The starting design is an antibody Fv aimed at UPF0122 protein GX060_08955 from a Bacillota bacterium, and it sits on a mostly helical surface using loops from both chains.

Target: MEHFIRVYQLFSFYGQLLTEKQRLAVEWYFGHDLSLAEIASELGISRQAVHDLLKRAEQTLTAYEEKLGLAESYARRQEQLAKLDQLLKQLRDDEADPRWQQVFALLAELSK

Starting design: VH: QVQLQQPGAELVKPGASVKLSCKASGYTSTRNYIHWVKQRPGHGLEWIGEISLNSGRTNYNEKIQKKATLTADKSSSTAFMQLSSLTSEDSAVYYCARAGVYGLMDVWGAGTTVTVSS VL: DILLTQSPAILSVSPGERVSFSCRASQSVEKELHWYQQRTNGSPRLLIKYASESVSGIPSRFSGSGSGTDFTLSINSVESEDIANYYCQQLEKFPYTFGSGTKLEIK

Folding the sequences together gives this model.
Amino acid sequence: MEHFIRVYQLFSFYGQLLTEKQRLAVEWYFGHDLSLAEIASELGISRQAVHDLLKRAEQTLTAYEEKLGLAESYARRQEQLAKLDQLLKQLRDDEADPRWQQVFALLAELSK
Amino acid sequence: QVQLQQPGAELVKPGASVKLSCKASGYTSTRNYIHWVKQRPGHGLEWIGEISLNSGRTNYNEKIQKKATLTADKSSSTAFMQLSSLTSEDSAVYYCARAGVYGLMDVWGAGTTVTVSS
Amino acid sequence: DILLTQSPAILSVSPGERVSFSCRASQSVEKELHWYQQRTNGSPRLLIKYASESVSGIPSRFSGSGSGTDFTLSINSVESEDIANYYCQQLEKFPYTFGSGTKLEIK
């Protein structure tokens, strides 16, 4: 995942911890696809100031993820759920399949 | 590495329209704005407008008469610029350029030379 | 529109000399001023971003300075491959604009 694409992912976890201007800039830029110049007009600041706002928001979001790891934990859980879904689809075609042990192992991990 | 492919030349008659293409390749960014820049001999570089390959959102140089219409096909990563009602003043090289996350035109196509003559 | 005035229109220097290109904006563009090289029959190539920041793949002999309205691109030892037109560009305000260009010639 490219560094800047990851910013919007982290924003879904930590966006409420940003300043109001940072939050607006990130949402408009990544969520609504506004250009830097359009955001600058909306916020009444220079384009370079918007660029600086986005860079600081990125740094802040990255620092929170380094400490809290919520995005990493979510990604790991989604991987486990995808494996479980695939195993369940395979098992529905064979009731005696020995892969039931894998199913119970994944369910136990997800219940933590 | 992002690359932008443009056709080399277009020969068109006065009064007609032409649709120029700019195909982006070698990149998987979720945010790509394609800018269009006109270069006439003796007139330097002139920004025409920009379009998002992701959303189709556009911004135009409002000081230039509406000559160009920008569109995009997200599935093919291709931006298009249609030039209408062509005159000799529209004879120029038209570049496309990609602006990444922070808006810099860091990748340029080779340009399409449009020649308007009968 | 923000007018970018480049001077001189033509620079003619000997190989190895230091050369400077001037770009003046009609109103402040802060550091949203970028420099491009365009060789004959070539596309523009980004040389310097944000007035003074280096660009990967560009020789270290290129440098930039300035902020606000007055900007300078410098080549500290000109080489024959540097024969080109040089343009400044502002991205601060729509419509984006380019300077008129300075042609570099080698004697």

Numbering is sequential along each chain, not an antibody scheme. The heavy-chain CDR1 and CDR2 loops surround target D33 and E38, heavy-chain CDR3 reaches from target Y29 to E58, and the light chain gathers around target R47 and Q48. All structures and outcomes here are computed, and none has been checked experimentally. Each candidate is built on the baseline, the best design so far.

The first candidate, heavy-chain Y to W at position 33 with light-chain F to Y at position 94, is predicted to be stickier. The tryptophan trades a hydrogen bond to the target D33 backbone for packing on target S35. The tyrosine stays against target A37, and its hydroxyl can now bond to target S35. Both are carried forward.

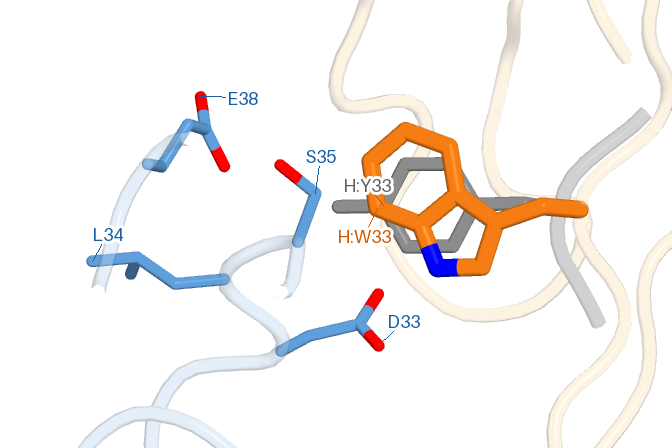
Heavy-chain Y to W at position 33 near target D33 and S35, with the old side chain gray, the new one orange and target residues blue. Only one of the repeated predictions is pictured each time, with dashes for its possible hydrogen bonds; the text counts only contacts that most of the models share.

Heavy-chain R to N at position 31 with light-chain E to D at position 32 seemingly binds more strongly in the model. The asparagine gives up a salt bridge to target D33 but keeps hydrogen bonds to the target Y29 and L34 backbones. The aspartate retains the salt bridge to target R47, and heavy-chain CDR3 gains backbone bonds. Shorter side chains may let the loops settle closer. Both join the baseline.

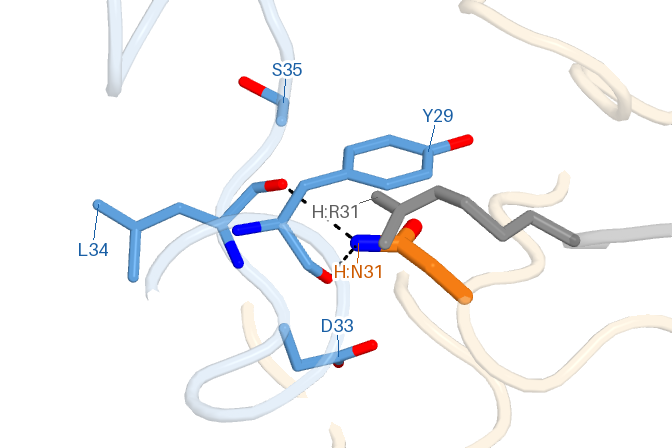
Heavy-chain R to N at position 31, with target Y29, D33 and L34.

Next come heavy-chain R to Y at position 57 and L to M at position 104. In a word, the prediction is worse. The arginine lies against target L34 and pairs with target E38, whereas tyrosine only grazes target H32. Position 104 is marginal either way, so the lost charge pair is the likelier cause.

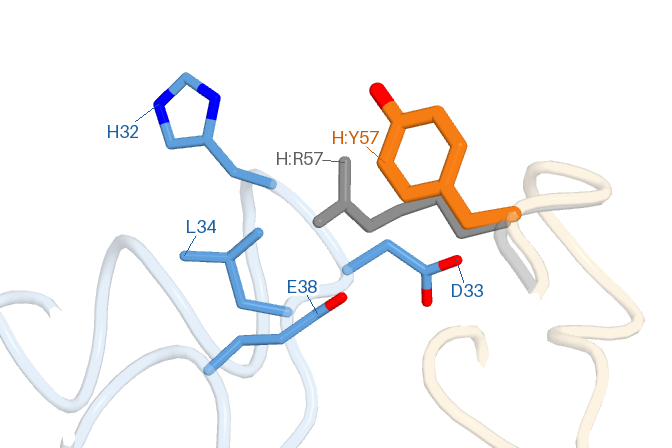
Heavy-chain R to Y at position 57, with target H32, L34 and E38.

With heavy-chain S to G at position 55 and Y to F at position 102, plus light-chain Y to D at position 96, we'd expect weaker binding. Two hydroxyls disappear along with their hydrogen bonds, the serine's to target D33 and heavy-chain Y102's to target E58. The aspartate makes no lasting contact. These effects can't be separated.

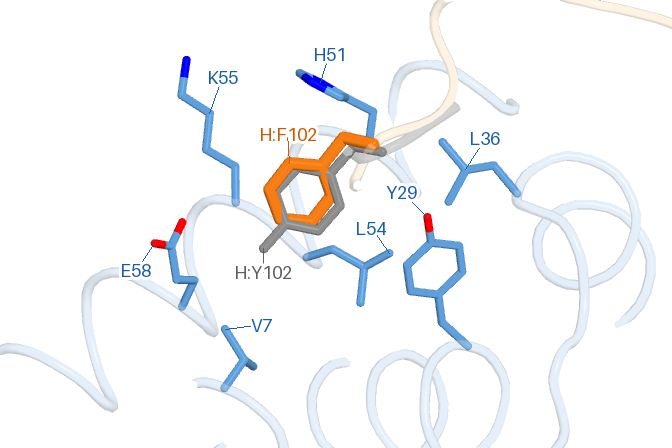
Heavy-chain Y to F at position 102, with target H51, L54, K55 and E58.

For heavy-chain S to L at position 29 and R to K at position 57, the calculations indicate a neutral effect. Leucine packs against target F4. Lysine preserves the salt bridge to target E38 and bonds to the target H32 and D33 backbones, suggesting that either long, positive side chain serves. The baseline stands.

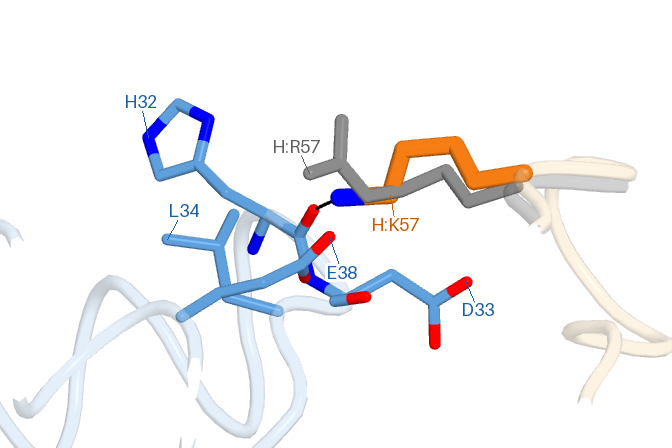
Heavy-chain R to K at position 57, with target H32, D33 and E38.

Four heavy-chain substitutions, S to Q at position 29, S to V at 52, R to N at 57 and Y to N at 102, make the modelled binder far less sticky. The pose shifts. Valine cannot replace the serine's hydrogen bond to target D33, position 57 loses its salt bridge, and position 102 no longer packs on target H51 and L54. The glutamine only skims target F4.

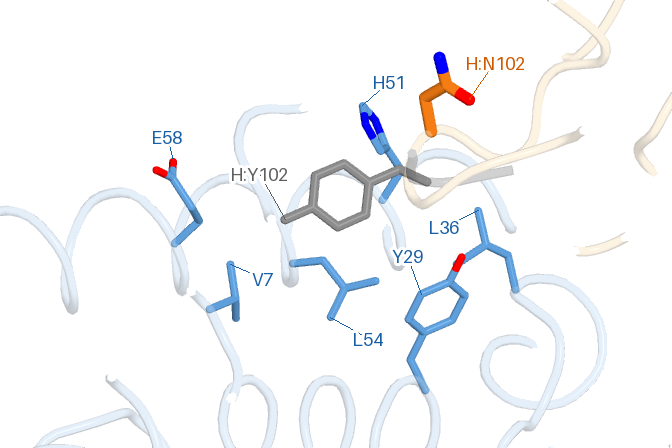
Heavy-chain Y to N at position 102, with target H51, L54 and E58.

Heavy-chain R to Q at position 98 with Y to T at position 102 is seemingly no different in modelled binding. Position 98 stays out of contact. Threonine gives up the tyrosine's packing and its bond to target E58, so that ring may matter less than its contacts imply. Neither is kept.

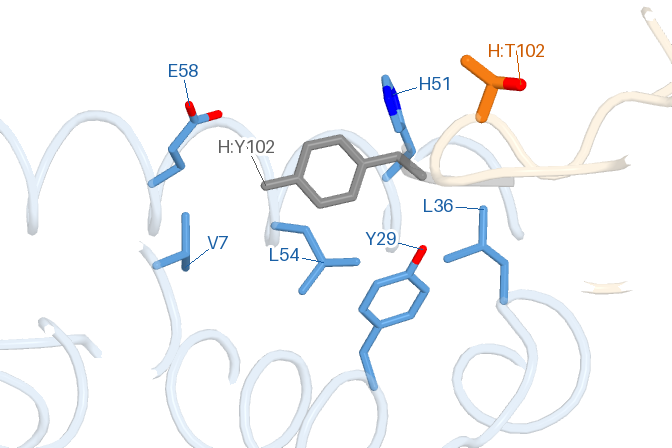
Heavy-chain Y to T at position 102, with target H51, L54 and E58.

The next candidate combines heavy-chain S to R at position 29, E to Y at 50 and V to P at 101 with light-chain Y to F at position 50. The predicted verdict is much worse. The new tyrosine bonds to target S35 and the phenylalanine adds packing on target Q48, but heavy-chain N31 and S55 lose bonds to target L34 and D33. Disturbing that loop may outweigh the gains.

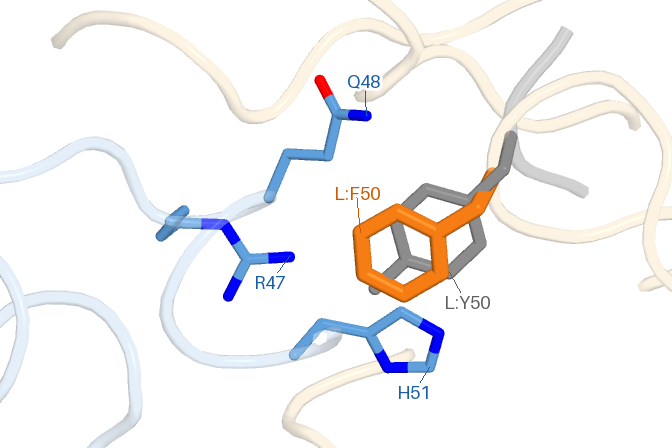
Light-chain Y to F at position 50, with target Q48 and H51.

With heavy-chain G to A at position 100 and V to T at 101, plus light-chain Y to W at position 50, we'd expect stronger binding. The heavy-chain pair loses a backbone bond to target Y29 and packing on target F4, while the broad tryptophan ring covers target Q48 as well as H51. Phenylalanine reaches both too, so contacts alone don't explain the gain. All three enter the baseline.

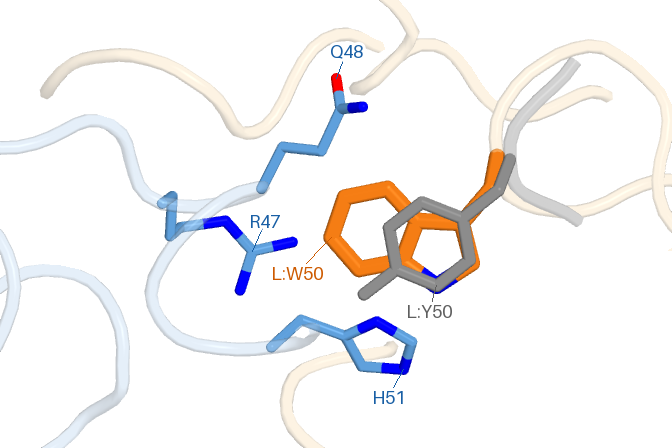
Light-chain Y to W at position 50, with target Q48 and H51.

Heavy-chain S to P at position 29, with light-chain E to H at position 53 and K to S at 93, computes as neutral for complex formation. The serine at heavy-chain 29 only brushes target F4, and none of the replacements holds a contact. The baseline is unchanged.

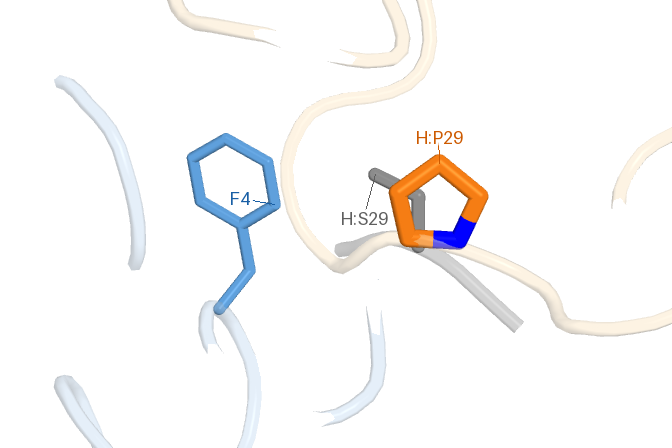
Heavy-chain S to P at position 29, near target F4.

Heavy-chain S to P at position 29 with S to T at position 55 leaves predicted stickiness about the same. Threonine loses the serine's hydrogen bond to target D33, though the heavy-chain N32 backbone picks one up, perhaps compensating. This pair isn't adopted here.

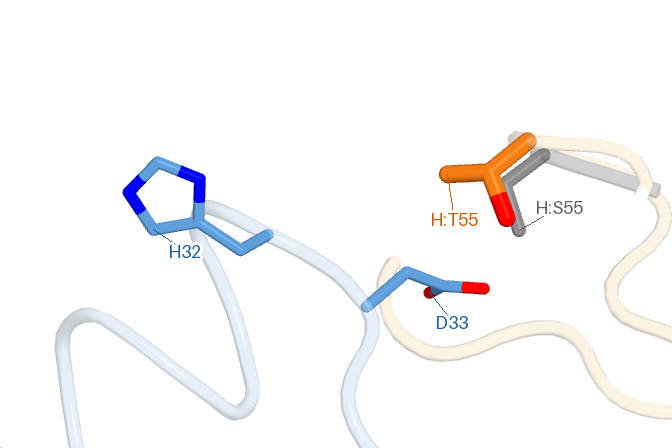
Heavy-chain S to T at position 55, with target H32 and D33.

Heavy-chain T to W at position 30, W to H at 33 and N to R at 59, with light-chain L to E at position 91, give a far weaker binder in the model. New salt bridges form to target E38 and R47, and the new tryptophan packs on target F4, I5 and F30. However, histidine loses the larger ring's packing on target L34, S35 and E38, and light-chain 91 loses its backbone bond to target R47. Extra charge pairs don't guarantee a gain.

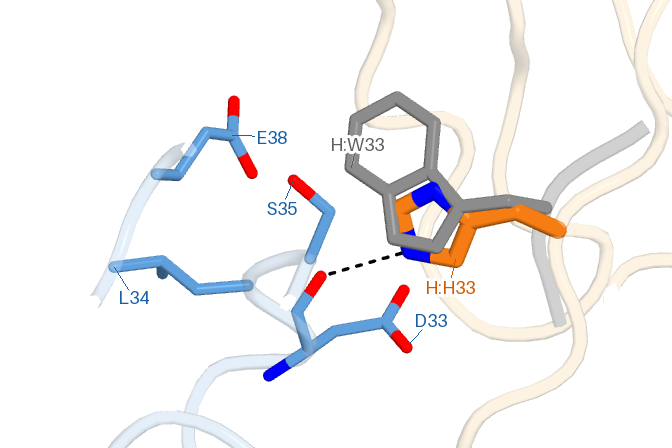
Heavy-chain W to H at position 33, with target D33, L34, S35 and E38.

For heavy-chain S to P at position 29 and light-chain E to H at position 53, the one-word prediction is neutral. Again neither new residue engages the target, and the baseline stays.

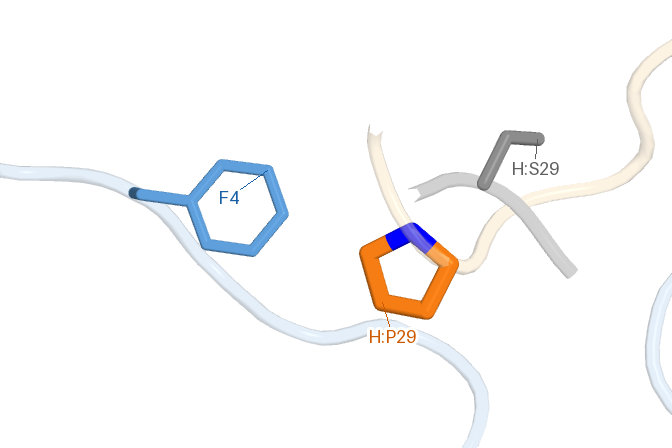
Heavy-chain S to P at position 29, beside target F4.

With heavy-chain N to D at position 32 and W to Y at 33, plus light-chain D to E at position 32 and W to Y at 50, we'd expect weaker binding. Three of these restore starting residues. Heavy-chain 33 stops packing on target L34 and E38, and heavy-chain N54 and R57 lose bonds to target D33, which the new aspartate may repel. Both light-chain positions keep their partners.

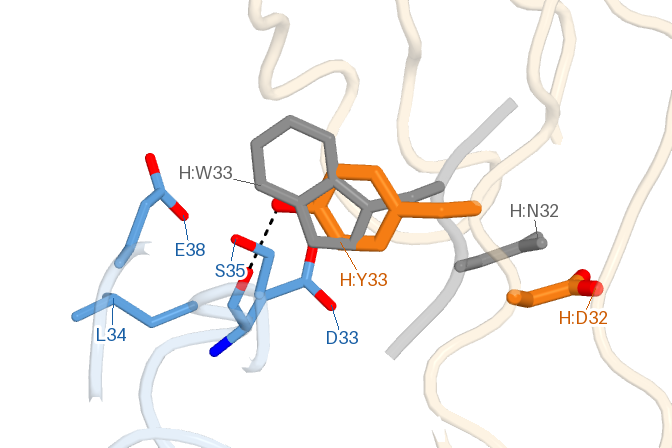
Heavy-chain W to Y at position 33 and N to D at 32, with target D33, L34 and E38.

Heavy-chain S to R at position 52 with R to N at position 57 strongly disfavors the computed complex. The new arginine rests against target D33 without the serine's hydrogen bond, and asparagine loses every contact at 57, including the target E38 salt bridge. A positive charge apparently needs the right placement.

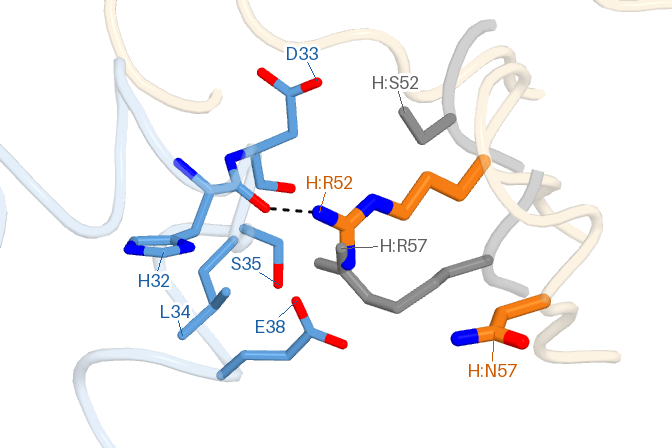
Heavy-chain R to N at position 57 and S to R at 52, with target D33, L34 and E38.

Heavy-chain Y to G at position 27, S to P at 29, S to T at 55 and L to P at 104 are predicted to make the binder stickier. P29 now packs on target E2 and I5, while heavy-chain S52 and T55 go without bonds to target D33. The substitutions at 29 and 55 were neutral as a pair, so those at 27 or 104, neither in contact, may help by reshaping the loops. All four are kept.

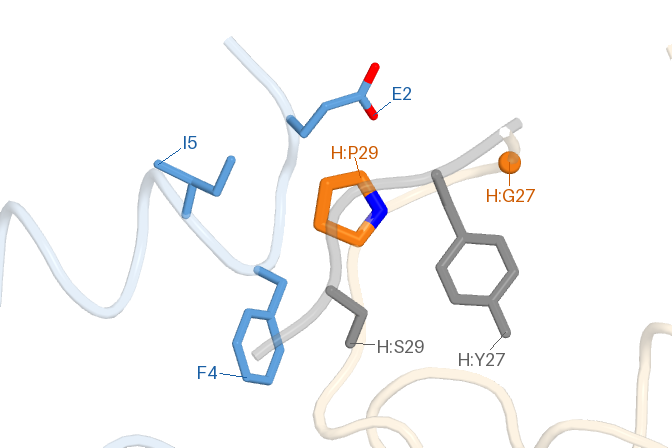
Heavy-chain S to P at position 29 and Y to G at 27, with target E2, F4 and I5.

Heavy-chain N to L at position 59, with light-chain D to E at position 32 and E to L at 92, is seemingly a far weaker binder when modelled. No reliable pose emerges, so contacts can't be compared. Leucine cannot supply the asparagine's hydrogen bond to target E38, but any of the three could be responsible.

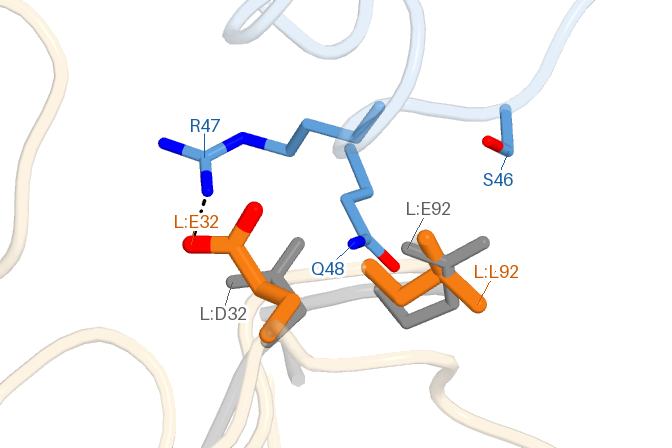
Light-chain D to E at position 32 and E to L at 92, with target S46, R47 and Q48.

The overall best is the candidate carrying heavy-chain G27, P29, T55 and P104. It is predicted to bind far better than the start, with a confidently modelled interface.

Final design: VH: QVQLQQPGAELVKPGASVKLSCKASGGTPTNNWIHWVKQRPGHGLEWIGEISLNTGRTNYNEKIQKKATLTADKSSSTAFMQLSSLTSEDSAVYYCARAATYGPMDVWGAGTTVTVSS VL: DILLTQSPAILSVSPGERVSFSCRASQSVEKDLHWYQQRTNGSPRLLIKWASESVSGIPSRFSGSGSGTDFTLSINSVESEDIANYYCQQLEKYPYTFGSGTKLEIK

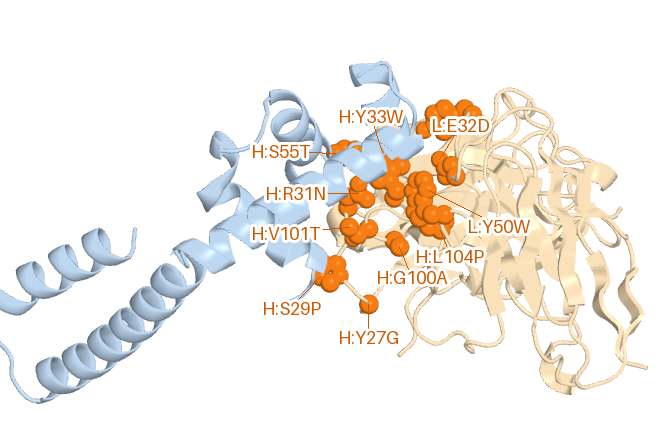
The whole final complex, with the target pale blue, the binder pale orange and side chains that differ from the start as orange spheres.

So what do the predictions favor? Around target D33 to E38, they favor a long, positive residue at heavy-chain 57, tryptophan at heavy-chain 33, and compact hydrogen-bonding residues at heavy-chain 31, 52 and 59. Around target R47, Q48 and H51, they favor a short acid at light-chain 32 and tryptophan at light-chain 50, with light-chain L91 against target R47 and light-chain Y94 against target A37. Heavy-chain Y102 makes broad contacts, though threonine is tolerated in one candidate, and heavy-chain P29 reaches the target's N-terminus only in the right context.

The predictions argue against removing the charge at heavy-chain 57, shrinking heavy-chain 33, putting valine or arginine at heavy-chain 52, replacing heavy-chain N59 with leucine or arginine, and lengthening light-chain D32. Since every substitution comes with others, these are inferences from combinations.